Engineer: The surface this minibinder covers on RelE, a bacterial addiction module toxin, takes in the N-terminal loop, a strand and neighbouring helices.

The target sequence is MHMKRLFWIGSSREDLKEFPDEVRNEMGHGLYLAQMGERHNHAKTLSGLGSAKIIEIRENDRSGTYRVVYSVEMEEFIFVLHAFQKKSKSGISTPKQDVNLIKRRLKEAESLYKELTRENNNEKKDQI

The starting binder is MKVIYYKGSGRESFVYLFGGAPFSRPPSEFERIKREIAEKYPAAEFLEVDDPEEFERLIRELE

Predicted starting complex, target first:
Amino acid sequence: MHMKRLFWIGSSREDLKEFPDEVRNEMGHGLYLAQMGERHNHAKTLSGLGSAKIIEIRENDRSGTYRVVYSVEMEEFIFVLHAFQKKSKSGISTPKQDVNLIKRRLKEAESLYKELTRENNNEKKDQI
Amino acid sequence: MKVIYYKGSGRESFVYLFGGAPFSRPPSEFERIKREIAEKYPAAEFLEVDDPEEFERLIRELE
């Protein structure tokens, strides 16, 4: 497999659909690049979450700043964890409630990853 | 995997990989993107539509 599989966690897909059209299209392209093993020009690794594989794409619009956060697991999977507009009242950093949601959804993604890898192991002669 | 695309009348081309998010790029990049997808997924099925409303309808039906 050369292109990573992409999964949506929680309401991340519906939340992305609510973005302004130009932002939504640019985020979609960024997720395509992630599936191809690349990174959008406006992507950065999120620090403070304890993993270098948590990535945020940021796009500005007249209505505000939009962000999509995803994780890359074992170079096989993209898990879209959160899509949101940053309400700029608290500055540039990611708001605390969004950080907490990202952490919670990362745990959901890890559970899904384990389930997916267990199914793969059942299909293989145990290539570990 | 199905890839739906709409080559617009010179403004933008739209691409949707089933299960992902739709996106747009300048038409000049379209053939490169199509080749990149086909290289990584030789079994990909490309479905070209000529109508932006059909593009949106097909995406909704596949979701």
């Amino acid at each position: 497999m050369h292109m990573k599989r992409l999964f949506w966690i929680g309401s991340s897909r519906e939340d992305l659909k609510e973005f302004p059209d130009e932002v939504r299209n640019e985020m979609g392209h960024g997720l395509y690049l992630a599936q191809m093993g690349e990174r959008h020009n406006h992507a950065k690794t999120l620090s403070g979450l304890g993993s270098a594989k948590i990535i945020e794409i940021r796009e500005n619009d007249r209505s505000g700043t939009y962000r999509v956060v995803y994780s890359v697991e074992m170079e096989e999977f993209i898990f879209v964890l959160h899509a949101f507009q940053k309400k700029s009242k608290s500055g540039i950093s990611t708001p605390k409630q969004d950080v907490n949601l990202i952490k919670r959804r990362l745990k959901e993604a890890e559970s899904l990853y384990k389930e997916l890898t267990r199914e793969n192991n059942n299909e293989k002669k145990d290539q570990i | 995997m199905k890839v739906i695309y709409y080559k617009g009348s010179g403004r933008e081309s739209f691409v949707y990989l089933f299960g992902g998010a739709p996106f747009s790029r300048p038409p000049s990049e379209f053939e490169r993107i199509k080749r990149e997808i086909a290289e990584k997924y030789p079994a990909a099925e490309f479905l070209e539509v000529d109508d932006p409303e059909e593009f949106e309808r097909l995406i909704r039906e596949l979701e």

What lies on that surface?

Analyst: The target offers hydrophobic side chains at M3, W8, Y32 and M36, and charged ones at R13, K17 and E26. Every structure and binding effect here is a computer prediction, not a measurement. Mutations are always in the binder, and each variant is compared with the parent sequence, the best design so far.

Engineer: Take G19A+F23A. The binder's G19 makes a backbone hydrogen bond to target W8, and F23 rests against target G28, H29 and Y32. What happens?

Analyst: It is a far poorer predicted binder, with no reliable pose. Alanine probably cannot fill the space that the ring occupies over the target's glycine, though an extra methyl at 19 could also strain the loop.

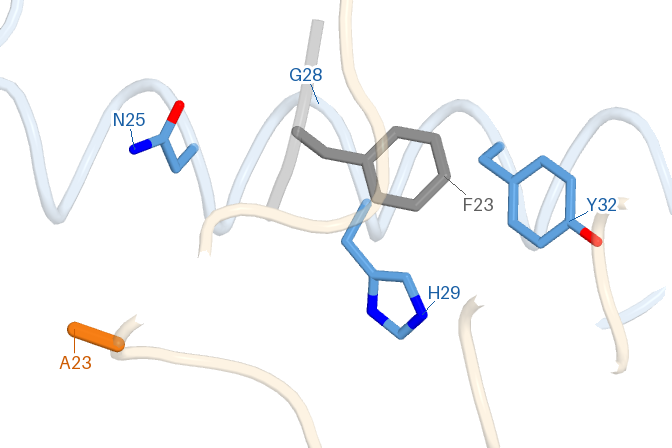
F23A on the parent pose near target N25, G28, H29 and Y32, with old side chains gray, new ones orange and target residues blue. Throughout, dashed lines are the polar contacts of just the one model drawn; only those that persist from model to model count as bonds in the text.

Engineer: What about E36R+Y41E? E36 hydrogen-bonds to target Y32, while Y41 lies against target M3 and bonds to its backbone.

Analyst: That is a predicted gain, and it becomes the parent sequence. R36 lies along target M36 and forms a salt bridge with target E38. E41 keeps both M3 interactions and adds packing and a hydrogen bond with target H2. Binder I37 now reaches M3 too, although binder R25 loses its bridge to target E26. Both new residues find polar partners, so either may be responsible.

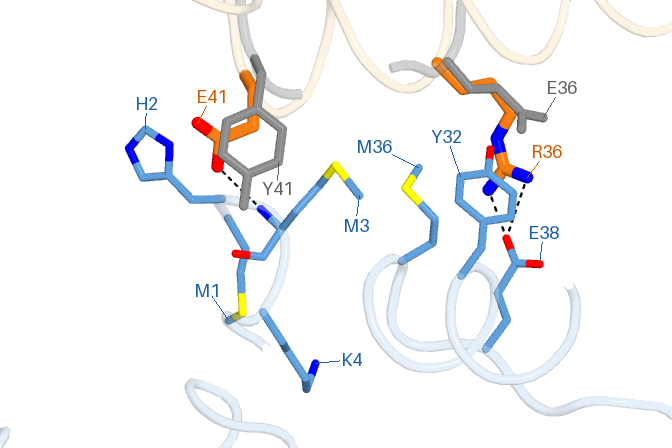
Y41E and E36R with target M1, H2, M3, Y32, M36 and E38.

Engineer: And F14T+R36N? F14 only grazes target N25, and R36 engages target M36 and E38.

Analyst: It underperforms in silico. T14 has no lasting contact, and N36 merely brushes target Y32 and M36. Short, neutral asparagine gives up the E38 salt bridge, a likely cost even though binder R25 pairs with target E26 again.

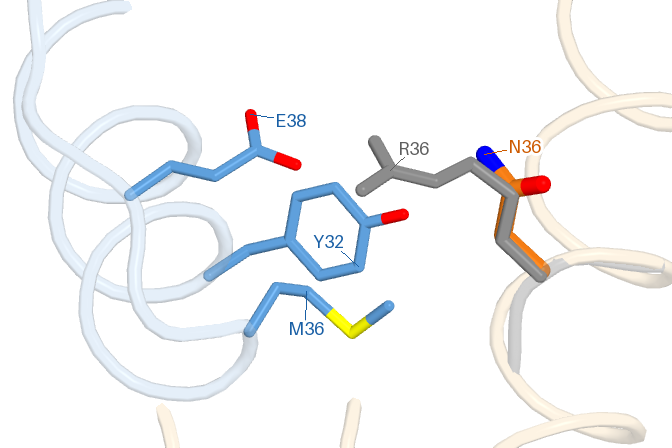
R36N with target Y32, M36 and E38.

Engineer: How does M1S+G20V+F23Y fare? Binder M1 touches target M3, G20 skims target L6, W8 and R13, and F23 covers target G28, H29 and Y32.

Analyst: The modelled interface deteriorates sharply. S1 lets go, V20 makes only glancing contact, and Y23 meets target N25, G28 and H29 but no longer Y32. Binder S24 gains a backbone bond to N25, while binder E63 loses its bridge to target K17. The added hydroxyl may displace the ring, but the other two mutations cloud that reading.

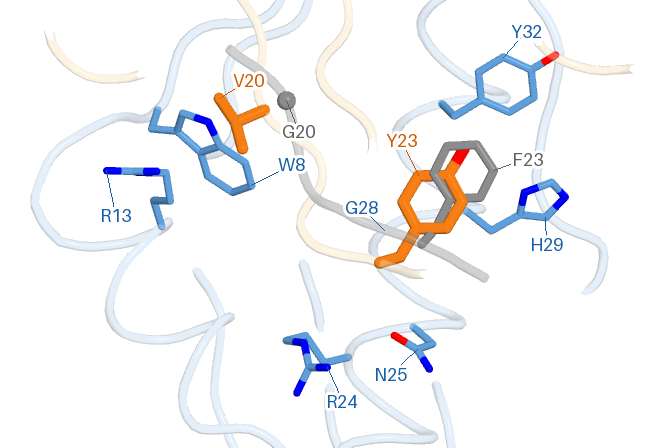
F23Y and G20V with target W8, R13, R24, N25, G28, H29 and Y32.

Engineer: Consider R25K+E41Q. R25 leans on target H29, and E41 holds target H2 and M3.

Analyst: The predicted loss is large, and no dependable pose emerges. These look like mild substitutions, but lysine lacks arginine's flat guanidinium group for lying against a histidine, and glutamine lacks glutamate's charge. Either could matter.

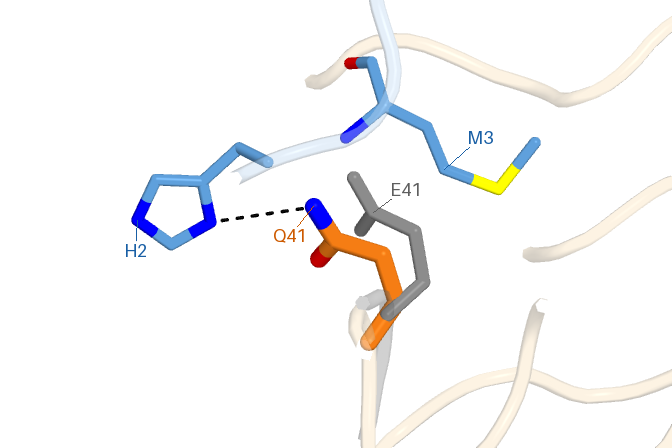
E41Q with target H2 and M3.

Engineer: What of G20A+K40R? G20 is at the fringe of target L6, W8 and R13, and K40 lies across target M3 and M36.

Analyst: It is far inferior by the score, and the binder sits differently. A20 only brushes target N25, while R40 still meets both methionines. These contacts do not reveal why the pose shifts.

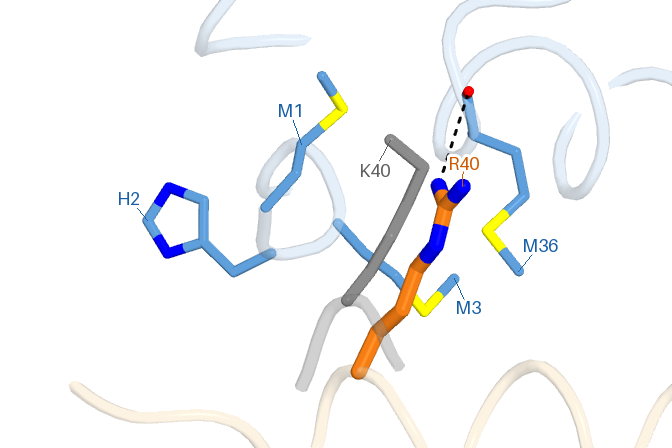
K40R with target M1, H2, M3 and M36.

Engineer: Then P22N+R25N? P22 lightly touches target R24, N25 and G28, and R25 rests on target H29.

Analyst: It underperforms badly in silico, without a trustworthy placement. Proline may hold the loop in shape just before binder F23, and asparagine at 25 may be too short to cover H29.

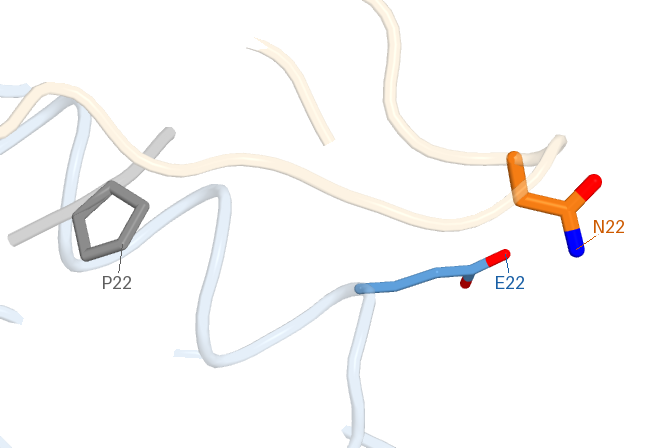
P22N on the parent pose, with target E22.

Engineer: What does M1I+I37F do? Binder M1 contacts target M3, and I37 sits against target M3 and Y32.

Analyst: It gives a large predicted loss. I1 makes no stable contact. F37 keeps both partners and adds target M36, and binder S24 bonds to target N25, but binder E41 loses its packing on target H2 and its bond to the M3 backbone. The bigger ring may crowd a neighbour out of place.

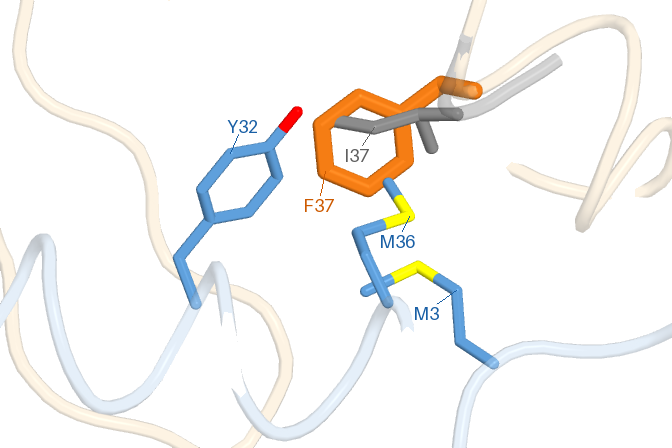
I37F with target M3, Y32 and M36.

Engineer: How about S13V+R36E+E41Y? S13 has no regular partner, R36 meets target M36 and E38, and E41 grips target H2 and M3.

Analyst: This is a much poorer predicted binder. V13 stays uninvolved, E36 hardly reaches target Y32 and M36, and Y41 retains only packing on H2. Binder K40 leaves M3, while R25 recovers target E26. Undoing the earlier pair of mutations removes a salt bridge and hydrogen bonds, which probably explains much of the drop.

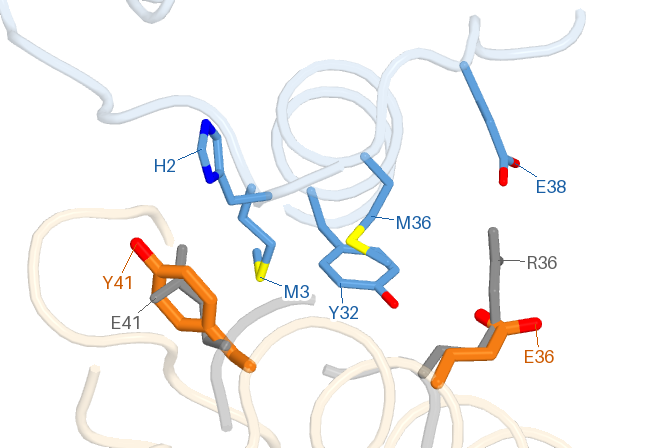
E41Y and R36E with target H2, M3, Y32, M36 and E38.

Engineer: And F23M+R25K+I37V? F23 lies on target G28, H29 and Y32, R25 on H29, and I37 on target M3 and Y32.

Analyst: The modelled interface deteriorates severely, leaving no credible pose. Two flat groups become flexible chains and an isoleucine loses a carbon, so the fit around H29 and Y32 plausibly loosens from several sides.

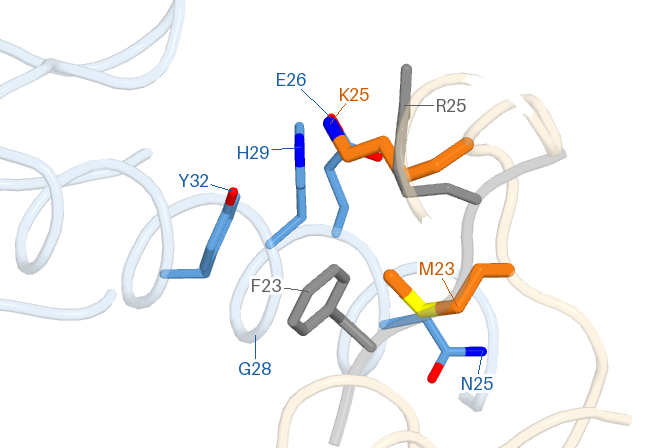
F23M and R25K on the parent pose, with target N25, E26, G28, H29 and Y32.

Engineer: What comes of A21S+E63F? A21 touches target W8, and E63 lies against target R13 and forms salt bridges with it and K17.

Analyst: It is far inferior by the score, with an altered pose. S21 just grazes target E22, and F63 lies against W8, R13 and K17. That packing apparently does not make up for losing both salt bridges and putting a hydroxyl on a residue that faced tryptophan.

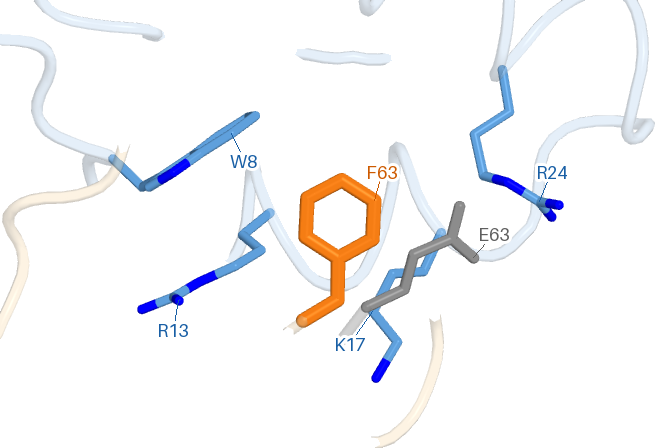
E63F with target W8, R13, K17 and R24, the old binder laid onto the new pose.

Engineer: Take L17Q+R36T+E41D. L17 touches target M3 and Y32, R36 target M36 and E38, and E41 target H2 and M3.

Analyst: That is a predicted loss. Q17 and D41 both fall out of contact, and T36 keeps only M36, though binder R25 regains target E26. Aspartate has the same charge as glutamate, so reach may matter at 41, while polar glutamine seems ill suited to leucine's hydrophobic partners.

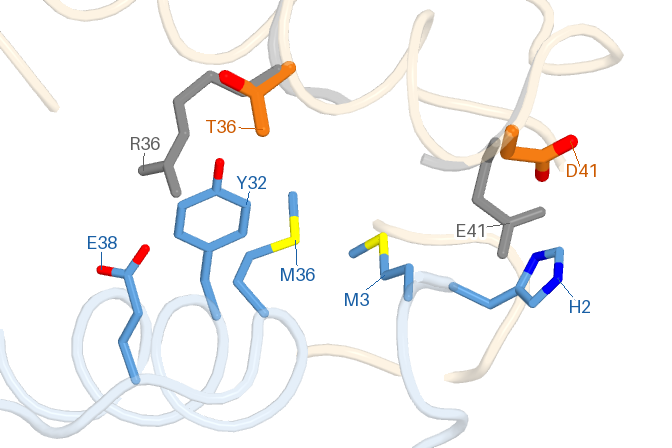
R36T and E41D with target H2, M3, Y32, M36 and E38.

Engineer: What about Y5G+L17I+S24R? Y5 has no lasting target contact, L17 meets target M3 and Y32, and S24 sits against target N25.

Analyst: It outperforms in silico and takes over as the parent sequence. G5 stays clear of the target, I17 keeps Y32 alone, and binder K40 picks up target H2. Binder R24 still meets N25 and adds a salt bridge to target D21. Reaching that acid is a plausible source of the gain, though it is not tested separately.

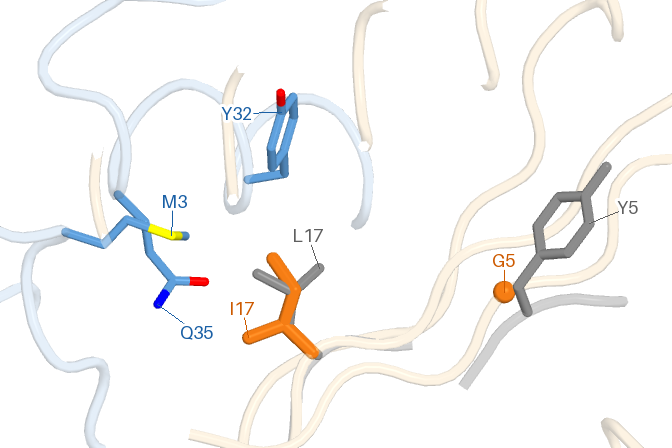
L17I and Y5G with target M3, Y32 and Q35.

Engineer: How does G20A+A21I fare? G20 skims target L6, W8 and R13, and A21 rests on W8.

Analyst: The modelled interface improves, and this is the new parent sequence. A20 makes a backbone hydrogen bond to R13, and I21 spans target W8, L16 and G28. Binder Y16 loses a hydrogen bond to R13, and E63 its bridge to target K17. Isoleucine probably fills a hydrophobic hollow that alanine leaves partly empty. G20A also appears in a losing variant, so its effect may depend on the accompanying changes.

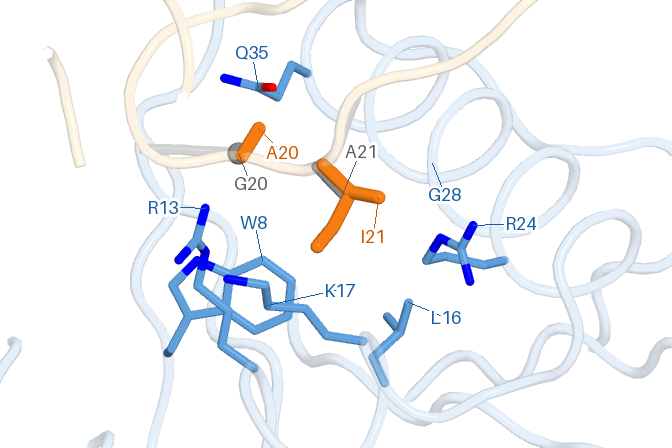
A21I and G20A with target W8, R13, L16, K17, R24, G28 and Q35.

Engineer: And I21V+F23T? I21 covers target W8, L16 and G28, and F23 covers G28, H29 and Y32.

Analyst: It is a far poorer predicted binder and finds no convincing pose. Both side chains shrink around G28, which has no side chain of its own to fill the gap, so the central packing probably fails.

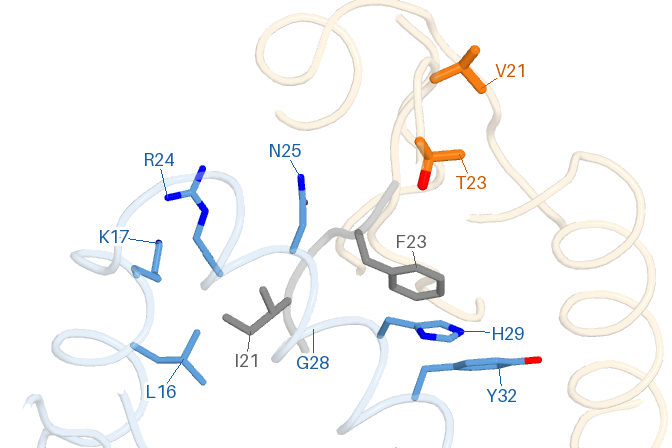
I21V and F23T on the parent pose, with target L16, K17, R24, N25, G28, H29 and Y32.

Engineer: What happens with I17S+K40R? I17 lies against target Y32, and K40 against target M3 and M36.

Analyst: It underperforms by a wide margin in silico. S17 only brushes target Q35, and binder M1 leaves target M3. Yet R40 touches target M1, H2, M3 and M36, with hydrogen bonds to H2 and M36, while binder I21 gains target R24 and E63 gains contacts with target R13 and K17. Uncovering Y32 may outweigh all that, although both variants carrying K40R lose heavily.

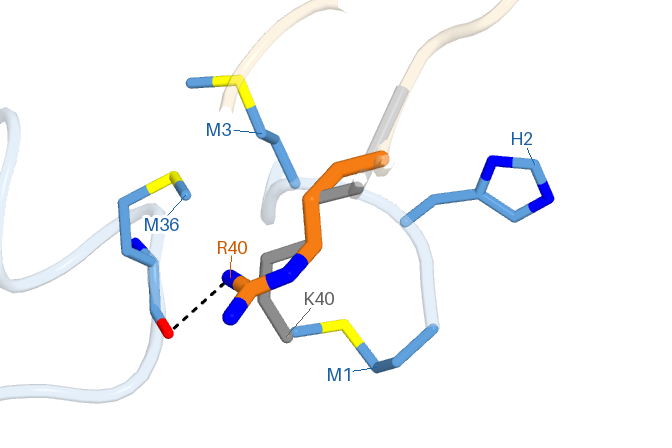
K40R with target M1, H2, M3 and M36.

Engineer: Then F23N+R25T? F23 sits over target G28, H29 and Y32, with R25 also on H29.

Analyst: The predicted loss is steep, and the placement is unreliable. Two small polar side chains probably cannot cover this face of the helix as the ring and the long arginine do.

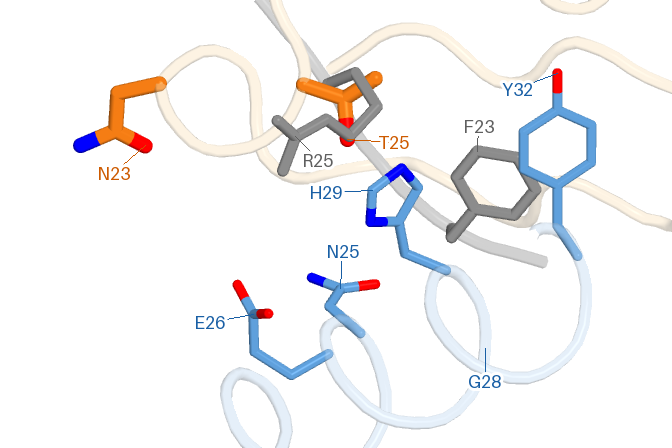
F23N and R25T on the parent pose, with target N25, E26, G28, H29 and Y32.

Engineer: What about R25E+E63G? R25 contacts target H29, and E63 forms a salt bridge with target R13.

Analyst: It is much inferior by the score. E25 hydrogen-bonds to H29, and G63 bonds to R13 through its backbone. These bonds seem weak replacements for packing and charge pairing, and E25 may also be repelled by target E26.

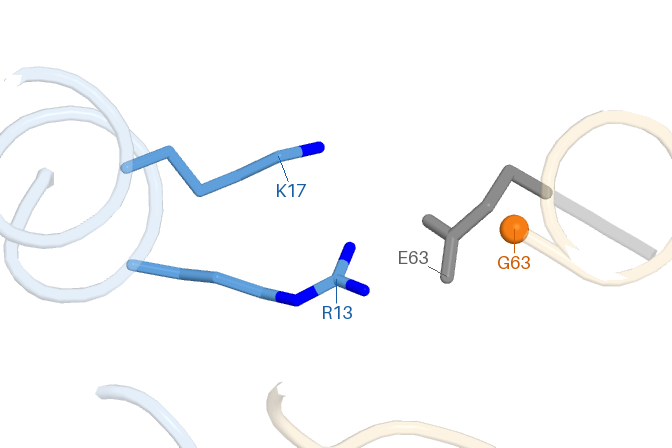
E63G with target R13 and K17.

Engineer: Which design comes out best overall?

Analyst: The one carrying Y5G+L17I+G20A+A21I+S24R+E36R+Y41E. It is a far better predicted binder than the start, with a confidently modelled interface.

Its sequence is MKVIGYKGSGRESFVYIFGAIPFRRPPSEFERIKRRIAEKEPAAEFLEVDDPEEFERLIRELE

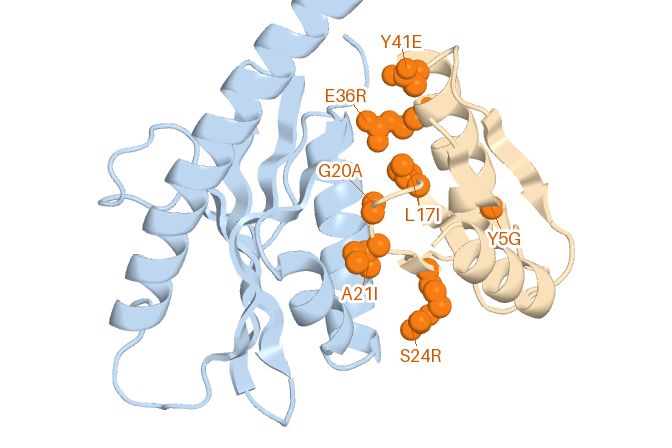
The final complex, with the target pale blue, the binder pale orange and the side chains that differ from the start as orange spheres.

Engineer: What does this target want from a binder?

Analyst: The predictions favor a hydrophobic centre: binder I21 on target W8, L16 and G28, F23 over target G28, H29 and Y32, and I17 and I37 against Y32, with I37 also on target M3. Beside it, binder G19 and A20 make backbone bonds to target W8 and R13, R25 covers target H29, and K40 lies across target M3 and M36.

Around the rim they favor long, charged side chains: binder R24 for target D21 and E22, R36 for target E38, E41 for target H2 and the M3 backbone, and E63 for target R13.

They argue against replacing binder F23 or R25, putting polar residues at 17 or 21, enlarging 37 or 40, and shortening or neutralising the charged rim. Since the mutations always come in groups, these preferences are inferences, and extra contacts alone do not guarantee a predicted gain.